The surface covered by the binder lay across several strands and loops of a TfoX/Sxy family protein from Xanthomonadales. It included a loop with two consecutive phenylalanines, basic residues just before them, and nearby strands bearing tyrosine, threonine and valine.

Target sequence: MTQGRASKTNLASEYVAYIADQLSAHREVQVKRFFGGVALLANNIQFAIIMKDTLYFCVHPDNRQHYLDRGMGPFTYQTAKGTVSVQRYYEVPADILEDSEILASWMDIAMVDARQ

Starting binder, 94 residues: MDFEDLLELIEEVKNKLYLAYDAYFDDLPYAREEFEQAKERLKAVEEQLGEFGPVYAILKAALEKVEKIDIEEEGEDELNEAYNAIEDAWEEFQ

Predicted starting complex, target first:
Amino acid sequence: MTQGRASKTNLASEYVAYIADQLSAHREVQVKRFFGGVALLANNIQFAIIMKDTLYFCVHPDNRQHYLDRGMGPFTYQTAKGTVSVQRYYEVPADILEDSEILASWMDIAMVDARQ
Amino acid sequence: MDFEDLLELIEEVKNKLYLAYDAYFDDLPYAREEFEQAKERLKAVEEQLGEFGPVYAILKAALEKVEKIDIEEEGEDELNEAYNAIEDAWEEFQ
């Protein structure tokens, strides 16, 4: 029996479980399949995605500079016609993941940004 | 059609569904074009395999889900659901 394919087993990944657990300490988080990866929701708001074991938060254009200043970029994927950048979602810096209070603050901002 | 050809076509369909999702609110005409092409290519797989192919019954259920999407009427979530259905059908074939 094979496990670990990108589609059906994304919900079972150790990374997804780790991130969902970290964020759930702050707010209850729901997880769903999302285009070959995972979406994270709180209060029915999709505020984040996880693609290839990388966490991205929803970012309004007004807040993109905060991510860019830390060297983070948008989620990208490859097509036959080239690379597509998904400007709605930016990578969360690794040092933010290590600090639960700062991570919670960024999560709340992402939830506000996702409503817009 | 051989397995490599089928794999490439399934991946193309999935990419087009994502492109339609990505453009849904910003460029509905483009999203519609990508969605219709995804539907046409999935139908081409069904027609080539016919009702005799081992994958036919699995992909037919996925095609029926795609064909029920009204891209004009809140199709965003349905595009994600169709993507997932195609993934499930493909994984069961393998």

All structures and binding effects described here came from computation, and none was measured.

The binder began with two helices at the interface. On helix 1, Y18 touched target F35, Y77 and V86, while Y21 touched target F34 and F35. On helix 4, N80 hydrogen-bonded to the backbone of target R33 and F35, Y83 lay against target F35 and G36, and D88 formed a salt bridge with target R33. Each variant was made from the best design so far, the incumbent, and compared with it.

The Y18F, Y21W variant was predicted to be a far better binder than the starting design. F18, lacking the tyrosine hydroxyl, kept the old contacts and added target F34 and F75. The larger W21 retained target F34 and F35, reached R88 and Y89, and made a backbone hydrogen bond with R88. Both rings plausibly fitted this aromatic patch more fully, though their contributions could not be separated. This became the incumbent.

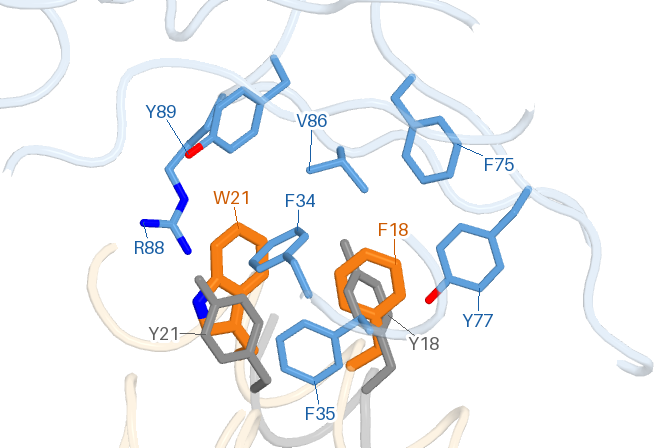
Y18F and Y21W near target F34, F35, F75, Y77 and Y89, with old side chains gray, new ones orange and target residues blue. The close-ups each come from a single predicted structure, whose polar contacts are dashed; the discussion ignores those that don't recur across predictions.

F18M with L79N weakened predicted binding. M18 still touched target F35, F75 and Y77 but lost F34 and V86, suggesting that a flexible chain filled the space less well than a ring. On helix 4, N79 rested against target F35, which leucine had only grazed. Neither was kept.

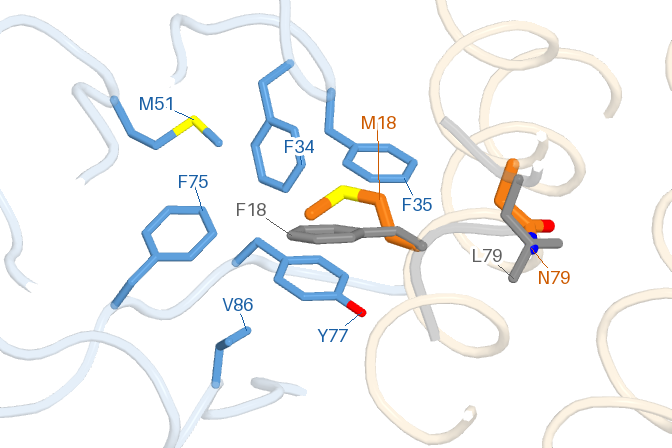
F18M and L79N with target F34, F35, F75, Y77 and V86.

In the N80Q, N84D variant, modelled recognition of the target was far poorer, and no reliable bound arrangement emerged. N80 had hydrogen-bonded to the backbone of target R33 and F35, and N84 had a backbone hydrogen bond with R33. Such bonds demand precise geometry, which a longer amide or a new charge may have upset.

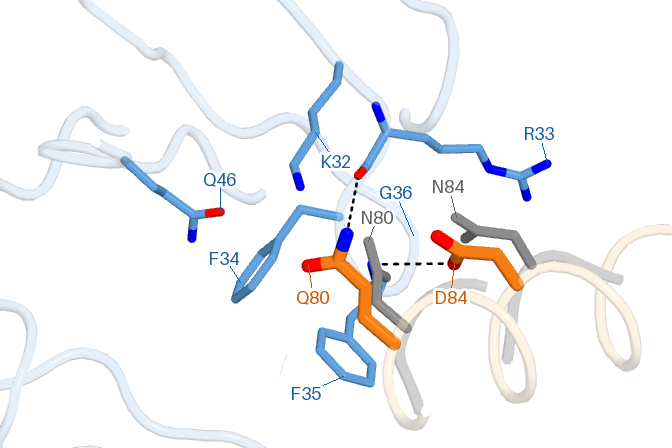
N80Q and N84D with target K32, R33, F34, F35 and G36.

L19T with L79K seemed to hurt predicted binding badly. Position 19 traded a hydrophobic contact with target V84 for a hydrogen bond to target Y77, and K79 lay against target F35. Binder E76 gained contacts with target K32 and F34, but F18 lost target F34 and W21 lost target R88. The new polar bonds apparently did not repay the disturbed packing.

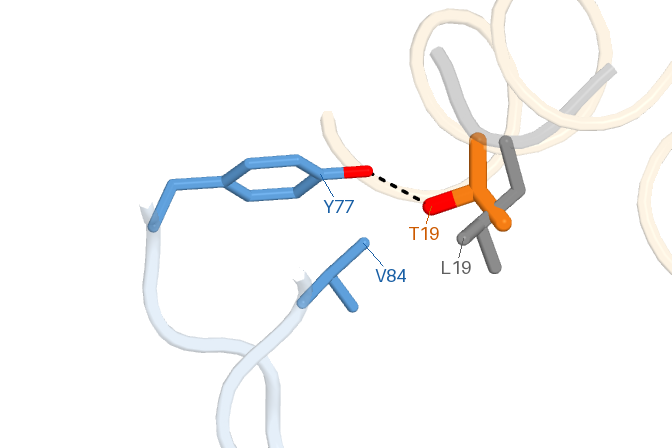
L19T with target Y77 and V84.

The F18L, E87D variant lost predicted affinity. Leucine reached only target F35 and Y77, two of the ring's former partners. Binder E87 had formed a salt bridge with target R33, whereas aspartate, one methylene shorter, scarcely reached it. Either loss could have mattered.

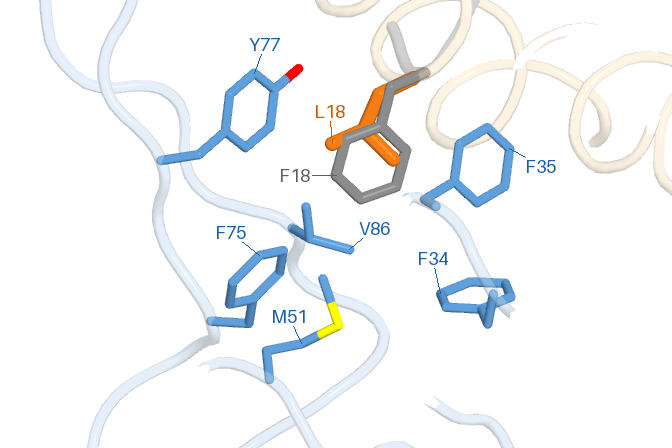
F18L with target F34, F35, F75, Y77 and V86.

W21Y with D77W was probably looser than the incumbent, by prediction. Tyrosine kept target F34 and F35 but gave up R88 and Y89, including the backbone hydrogen bond. On helix 4, W77 packed against target K32 and F34, where aspartate had only brushed K32. Added bulk there did not rescue the pair.

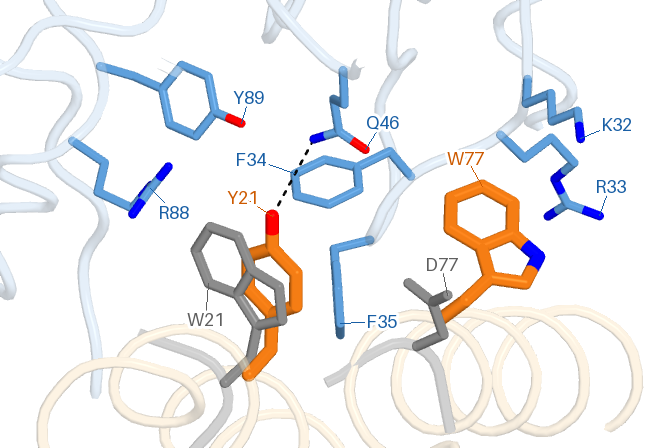
W21Y and D77W with target K32, F34, F35, R88 and Y89.

The F18L, D88P variant was computed to be a far worse binder than the incumbent. L18 again touched only target F35 and Y77, and P88 lost the salt bridge to target R33. Proline also lacks the amide hydrogen needed within a helix, so distortion of helix 4 may explain why this pair fared worse than the previous one containing F18L.

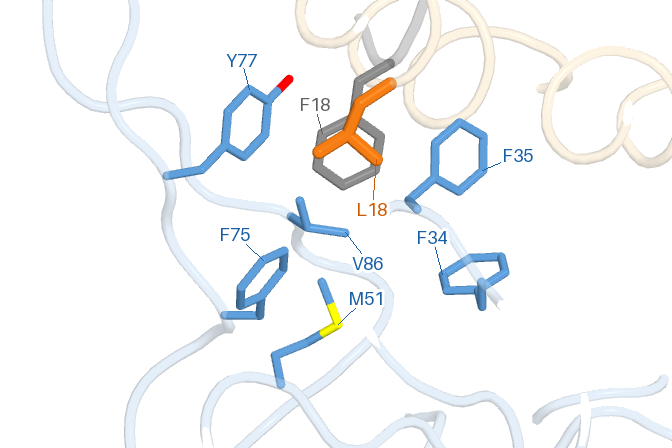
F18L amid target F34, F35, F75, Y77 and V86.

L17I with F18V greatly weakened predicted binding. Binder position 17 only skimmed target F35 with either side chain, while the small V18 lost target F34, F75 and V86. Both new residues were also beta-branched, a shape that helices accommodate poorly. Every aliphatic replacement of F18 had now shed contacts, although none was tested alone.

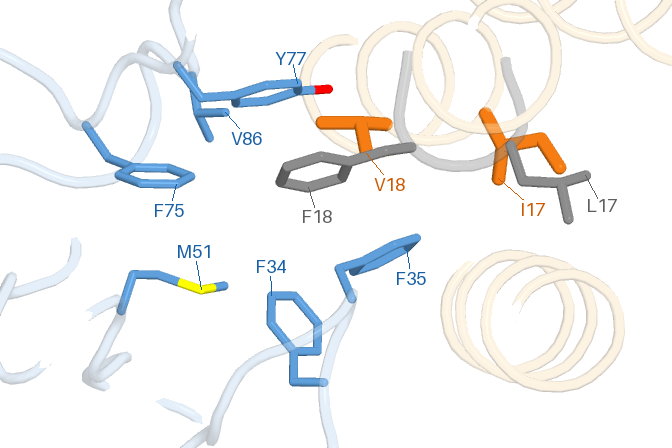
F18V and L17I with target F34, F35, F75, Y77 and V86.

In the L19Y, L79M variant, predicted recognition was poorer. Y19 lay against target T79 instead of V84, and M79 remained as marginal to target F35 as leucine had been. The binder shifted on the target, and F18 lost target F34. The bulkier ring at 19 may have caused that movement.

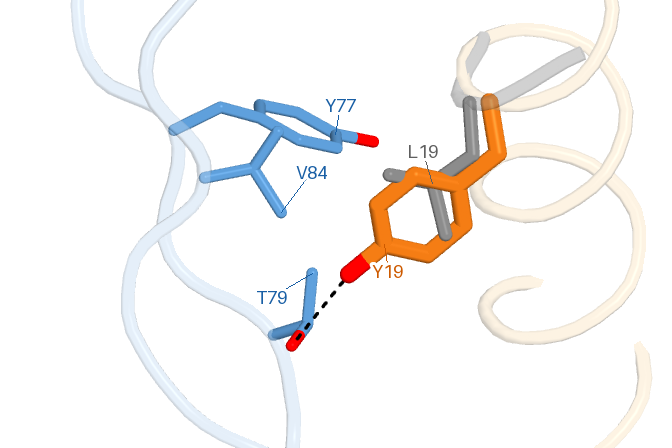
L19Y with target Y77, T79 and V84.

W21Y with K39I appeared to hurt binding in the model. Position 39, on helix 2, had no lasting target contact before or after, while Y21 again lost target R88 and Y89. Two setbacks with the same lost contacts pointed toward the reach of tryptophan as useful, and W21 stayed.

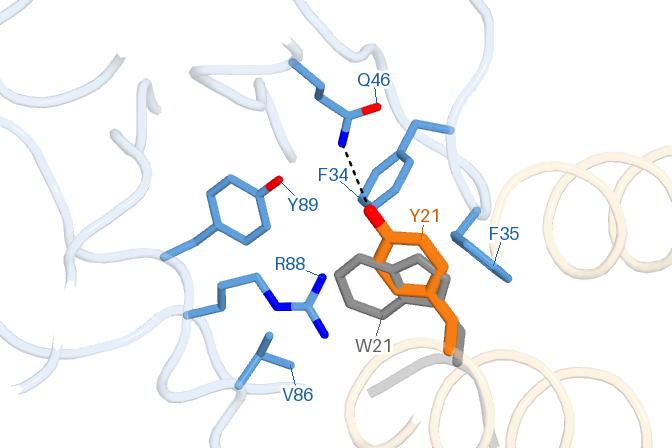
W21Y with target F34, F35, R88 and Y89.

The N15D, E76G variant roughly kept its predicted affinity. On helix 1, N15 had grazed target Y77 and T79, and D15 settled against T79. G76 gave up only a faint contact with target R88. These small changes at the rim left the incumbent in place.

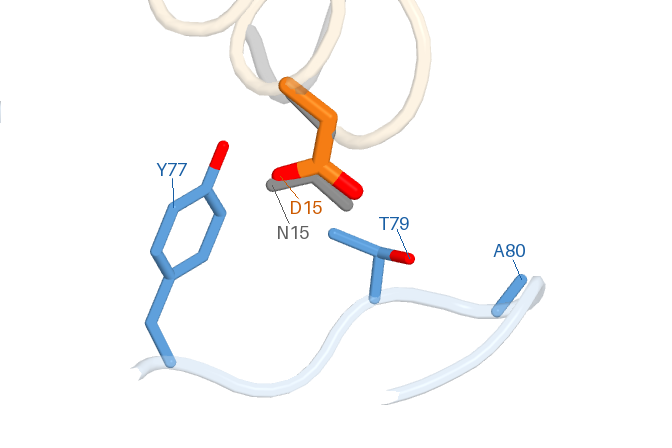
N15D with target Y77, T79 and A80.

D77E with E87K was expected to bind far more loosely than the incumbent, and no dependable complex was obtained. Binder D77 had been only marginally in touch with target K32, and glutamate preserved its charge. K87, however, put a positive charge where a salt bridge to target R33 had been, making repulsion the likelier explanation.

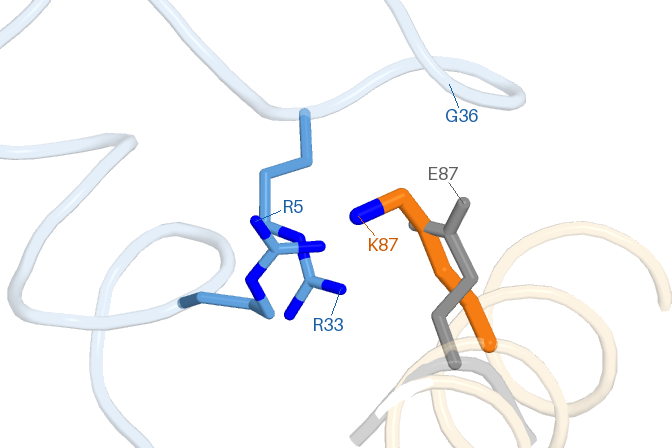
E87K, with the variant laid onto the earlier design's pose, and target R5, R33 and G36.

The E12D, D22Y variant was a better binder than the incumbent in the prediction. Position 12 made no persistent target contact in either form. On helix 1, D22 had touched only target V86, whereas Y22 covered V84 and V86 and hydrogen-bonded to the backbone of S85. A ring probably suited these valines better than a carboxylate. Binder N15 also gained a hydrogen bond to target Y77, and L19 met target T79, although F18 lost target F34. Both substitutions were carried forward.

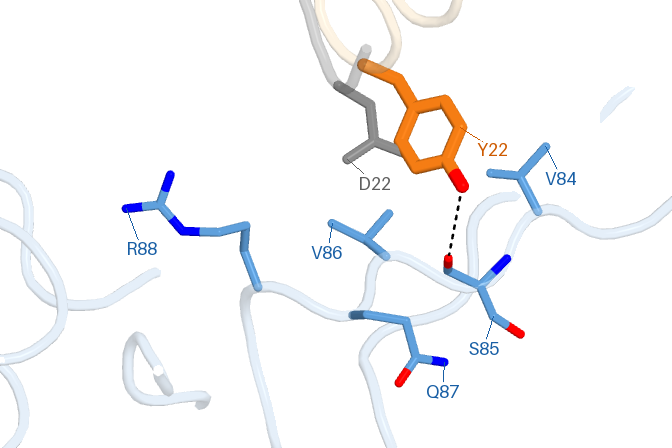
D22Y with target V84, S85 and V86.

K14M with A57K weakened modelled binding. M14 lost lysine's slight contact with target Y77, and position 57, on helix 3, stayed off the interface. Yet the binder moved: helix 4 gained contacts with target T9, F34 and F35, while F18 lost target V86 and Y22 lost its bond to target S85. The local contacts did not explain the shift.

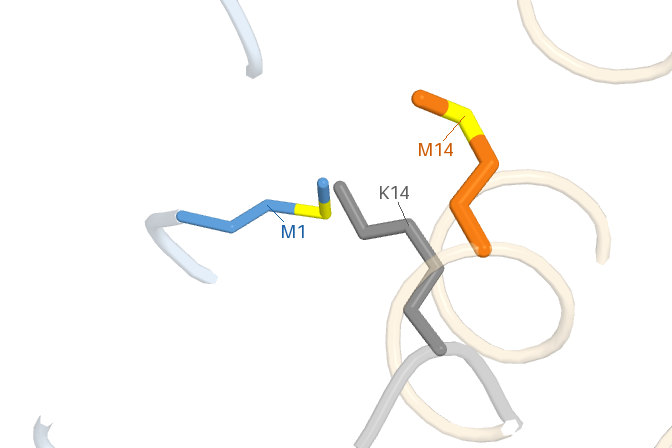
K14M with target M1.

In the N15D, E91D variant, predicted recognition was better. D15 kept the hydrogen bond to target Y77 and the contact with T79, but no longer packed against the tyrosine. On helix 4, position 91 exchanged a glancing contact with target K8 for one with S7. A carboxylate may have accepted the hydrogen bond more strongly, but N15D had brought no gain in its earlier pairing, so the cause remained uncertain. This became the incumbent.

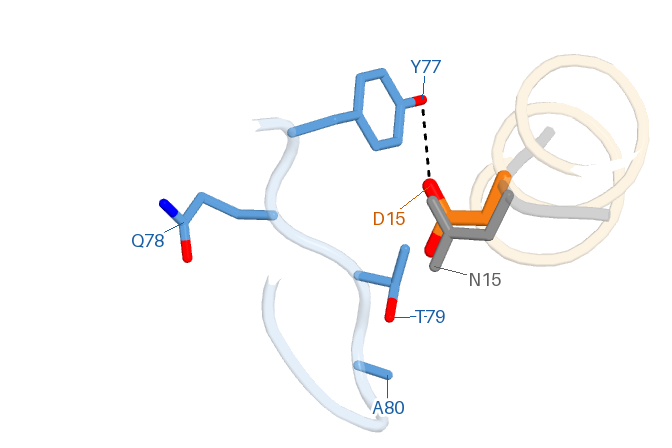
N15D with target Y77, Q78, T79 and A80.

E73K with E92D seemed not to matter for predicted binding. Neither binder position, 73 in a loop or 92 on helix 4, engaged the target before or after. Even a charge reversal was tolerated away from the interface, and the incumbent stood.

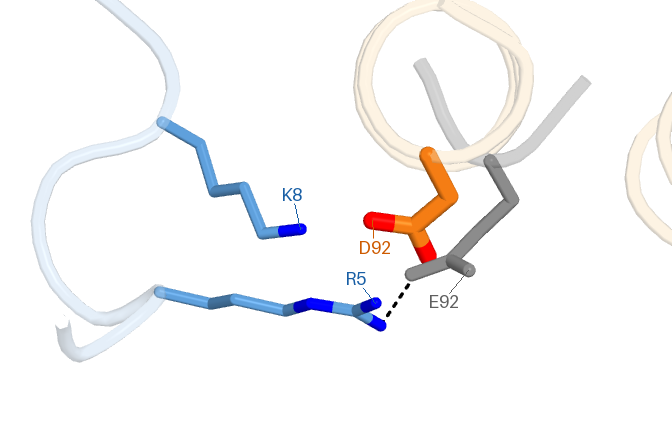
E92D with target R5 and K8.

The Q37E, I58E variant held about the same computed affinity and was not adopted. These positions, on helices 2 and 3, had no stable target contacts with either set of side chains, so the added acids had no evident partners.

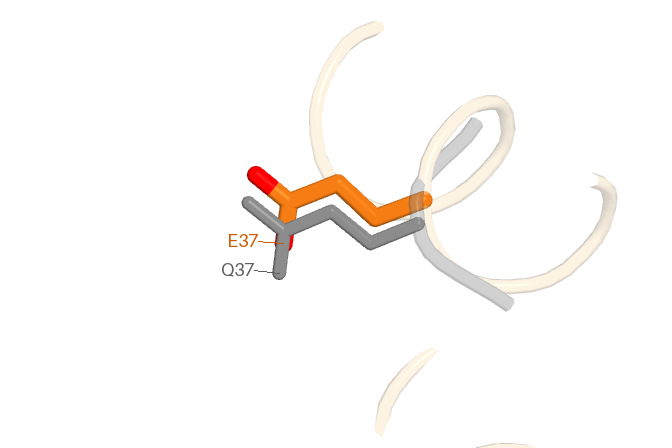
Q37E, with no target residue close enough to be drawn.

E74G with E92D was probably indistinguishable from the incumbent in predicted binding. Neither loop position 74 nor position 92 held on to the target in either version. Binder D15 lost its hydrogen bond to target Y77 without evident cost, a reason not to rate that bond highly. The pair was left behind.

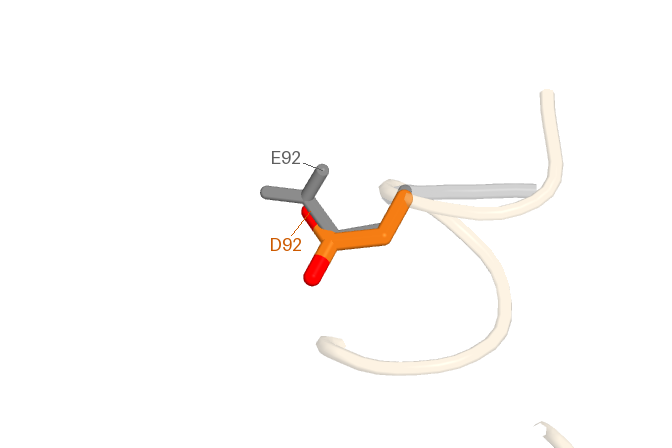
E92D, with no target residue near enough to be drawn.

The D77Y, E87L variant was predicted to be a worse binder than the incumbent. Binder D77 and E87 had by then formed salt bridges with target K32 and R33, respectively, and both bridges vanished. The new tyrosine found no steady partner, and leucine only brushed target R33 and G36. Binder N84 also lost its backbone hydrogen bond with R33, although Y83 gained contact with target Y77. Uncharged side chains seemed a poor match for this basic edge.

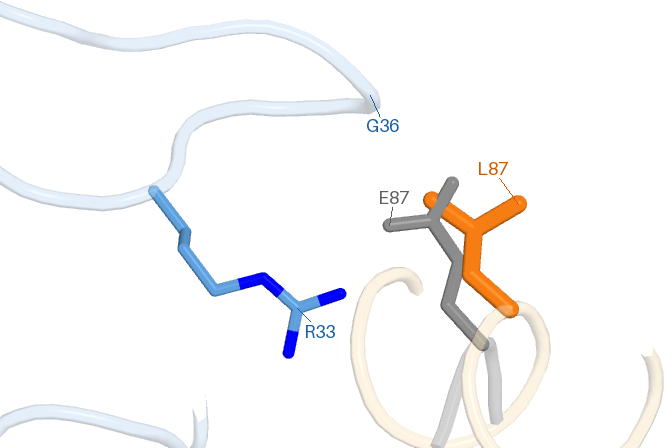
D77Y's partner substitution, E87L, with target R33 and G36.

The best design overall carried E12D, N15D, Y18F, Y21W, D22Y and E91D. It was predicted to bind far better than the start, with a confidently modelled interface.

Final binder: MDFEDLLELIEDVKDKLFLAWYAYFDDLPYAREEFEQAKERLKAVEEQLGEFGPVYAILKAALEKVEKIDIEEEGEDELNEAYNAIEDAWDEFQ

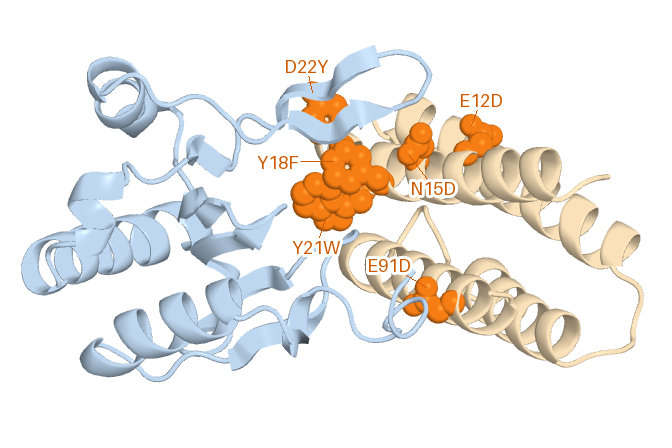
The whole final complex, with the target pale blue, the binder pale orange and side chains that differ from the start as orange spheres.

For this target, the predictions favored aromatic side chains along helix 1. In the final model, F18 lay against target F35, F75 and Y77, W21 against target F34, F35 and V86, and Y22 against target V84 and V86. The earlier contacts of W21 with target R88 and Y89, and of Y22 with target S85, had not persisted, so broad packing seemed the more durable feature. L19 and D15 bordered this patch at target T79.

On helix 4, the predictions favored asparagines at 80 and 84 for hydrogen bonding along target R33 to F35, with Y83 against target F35 and hydrogen-bonded to target Y77. They also favored acids opposite the target's basic strand: D77 for K32, and E87 and D88 for R33. Since substitutions came in pairs, each preference was an inference. The changes to avoid, on that evidence, were aliphatic residues at 18, a smaller ring at 21, threonine or tyrosine at 19, alteration of the asparagine pair, proline at 88, and shortening, neutralizing or reversing the acid at 87.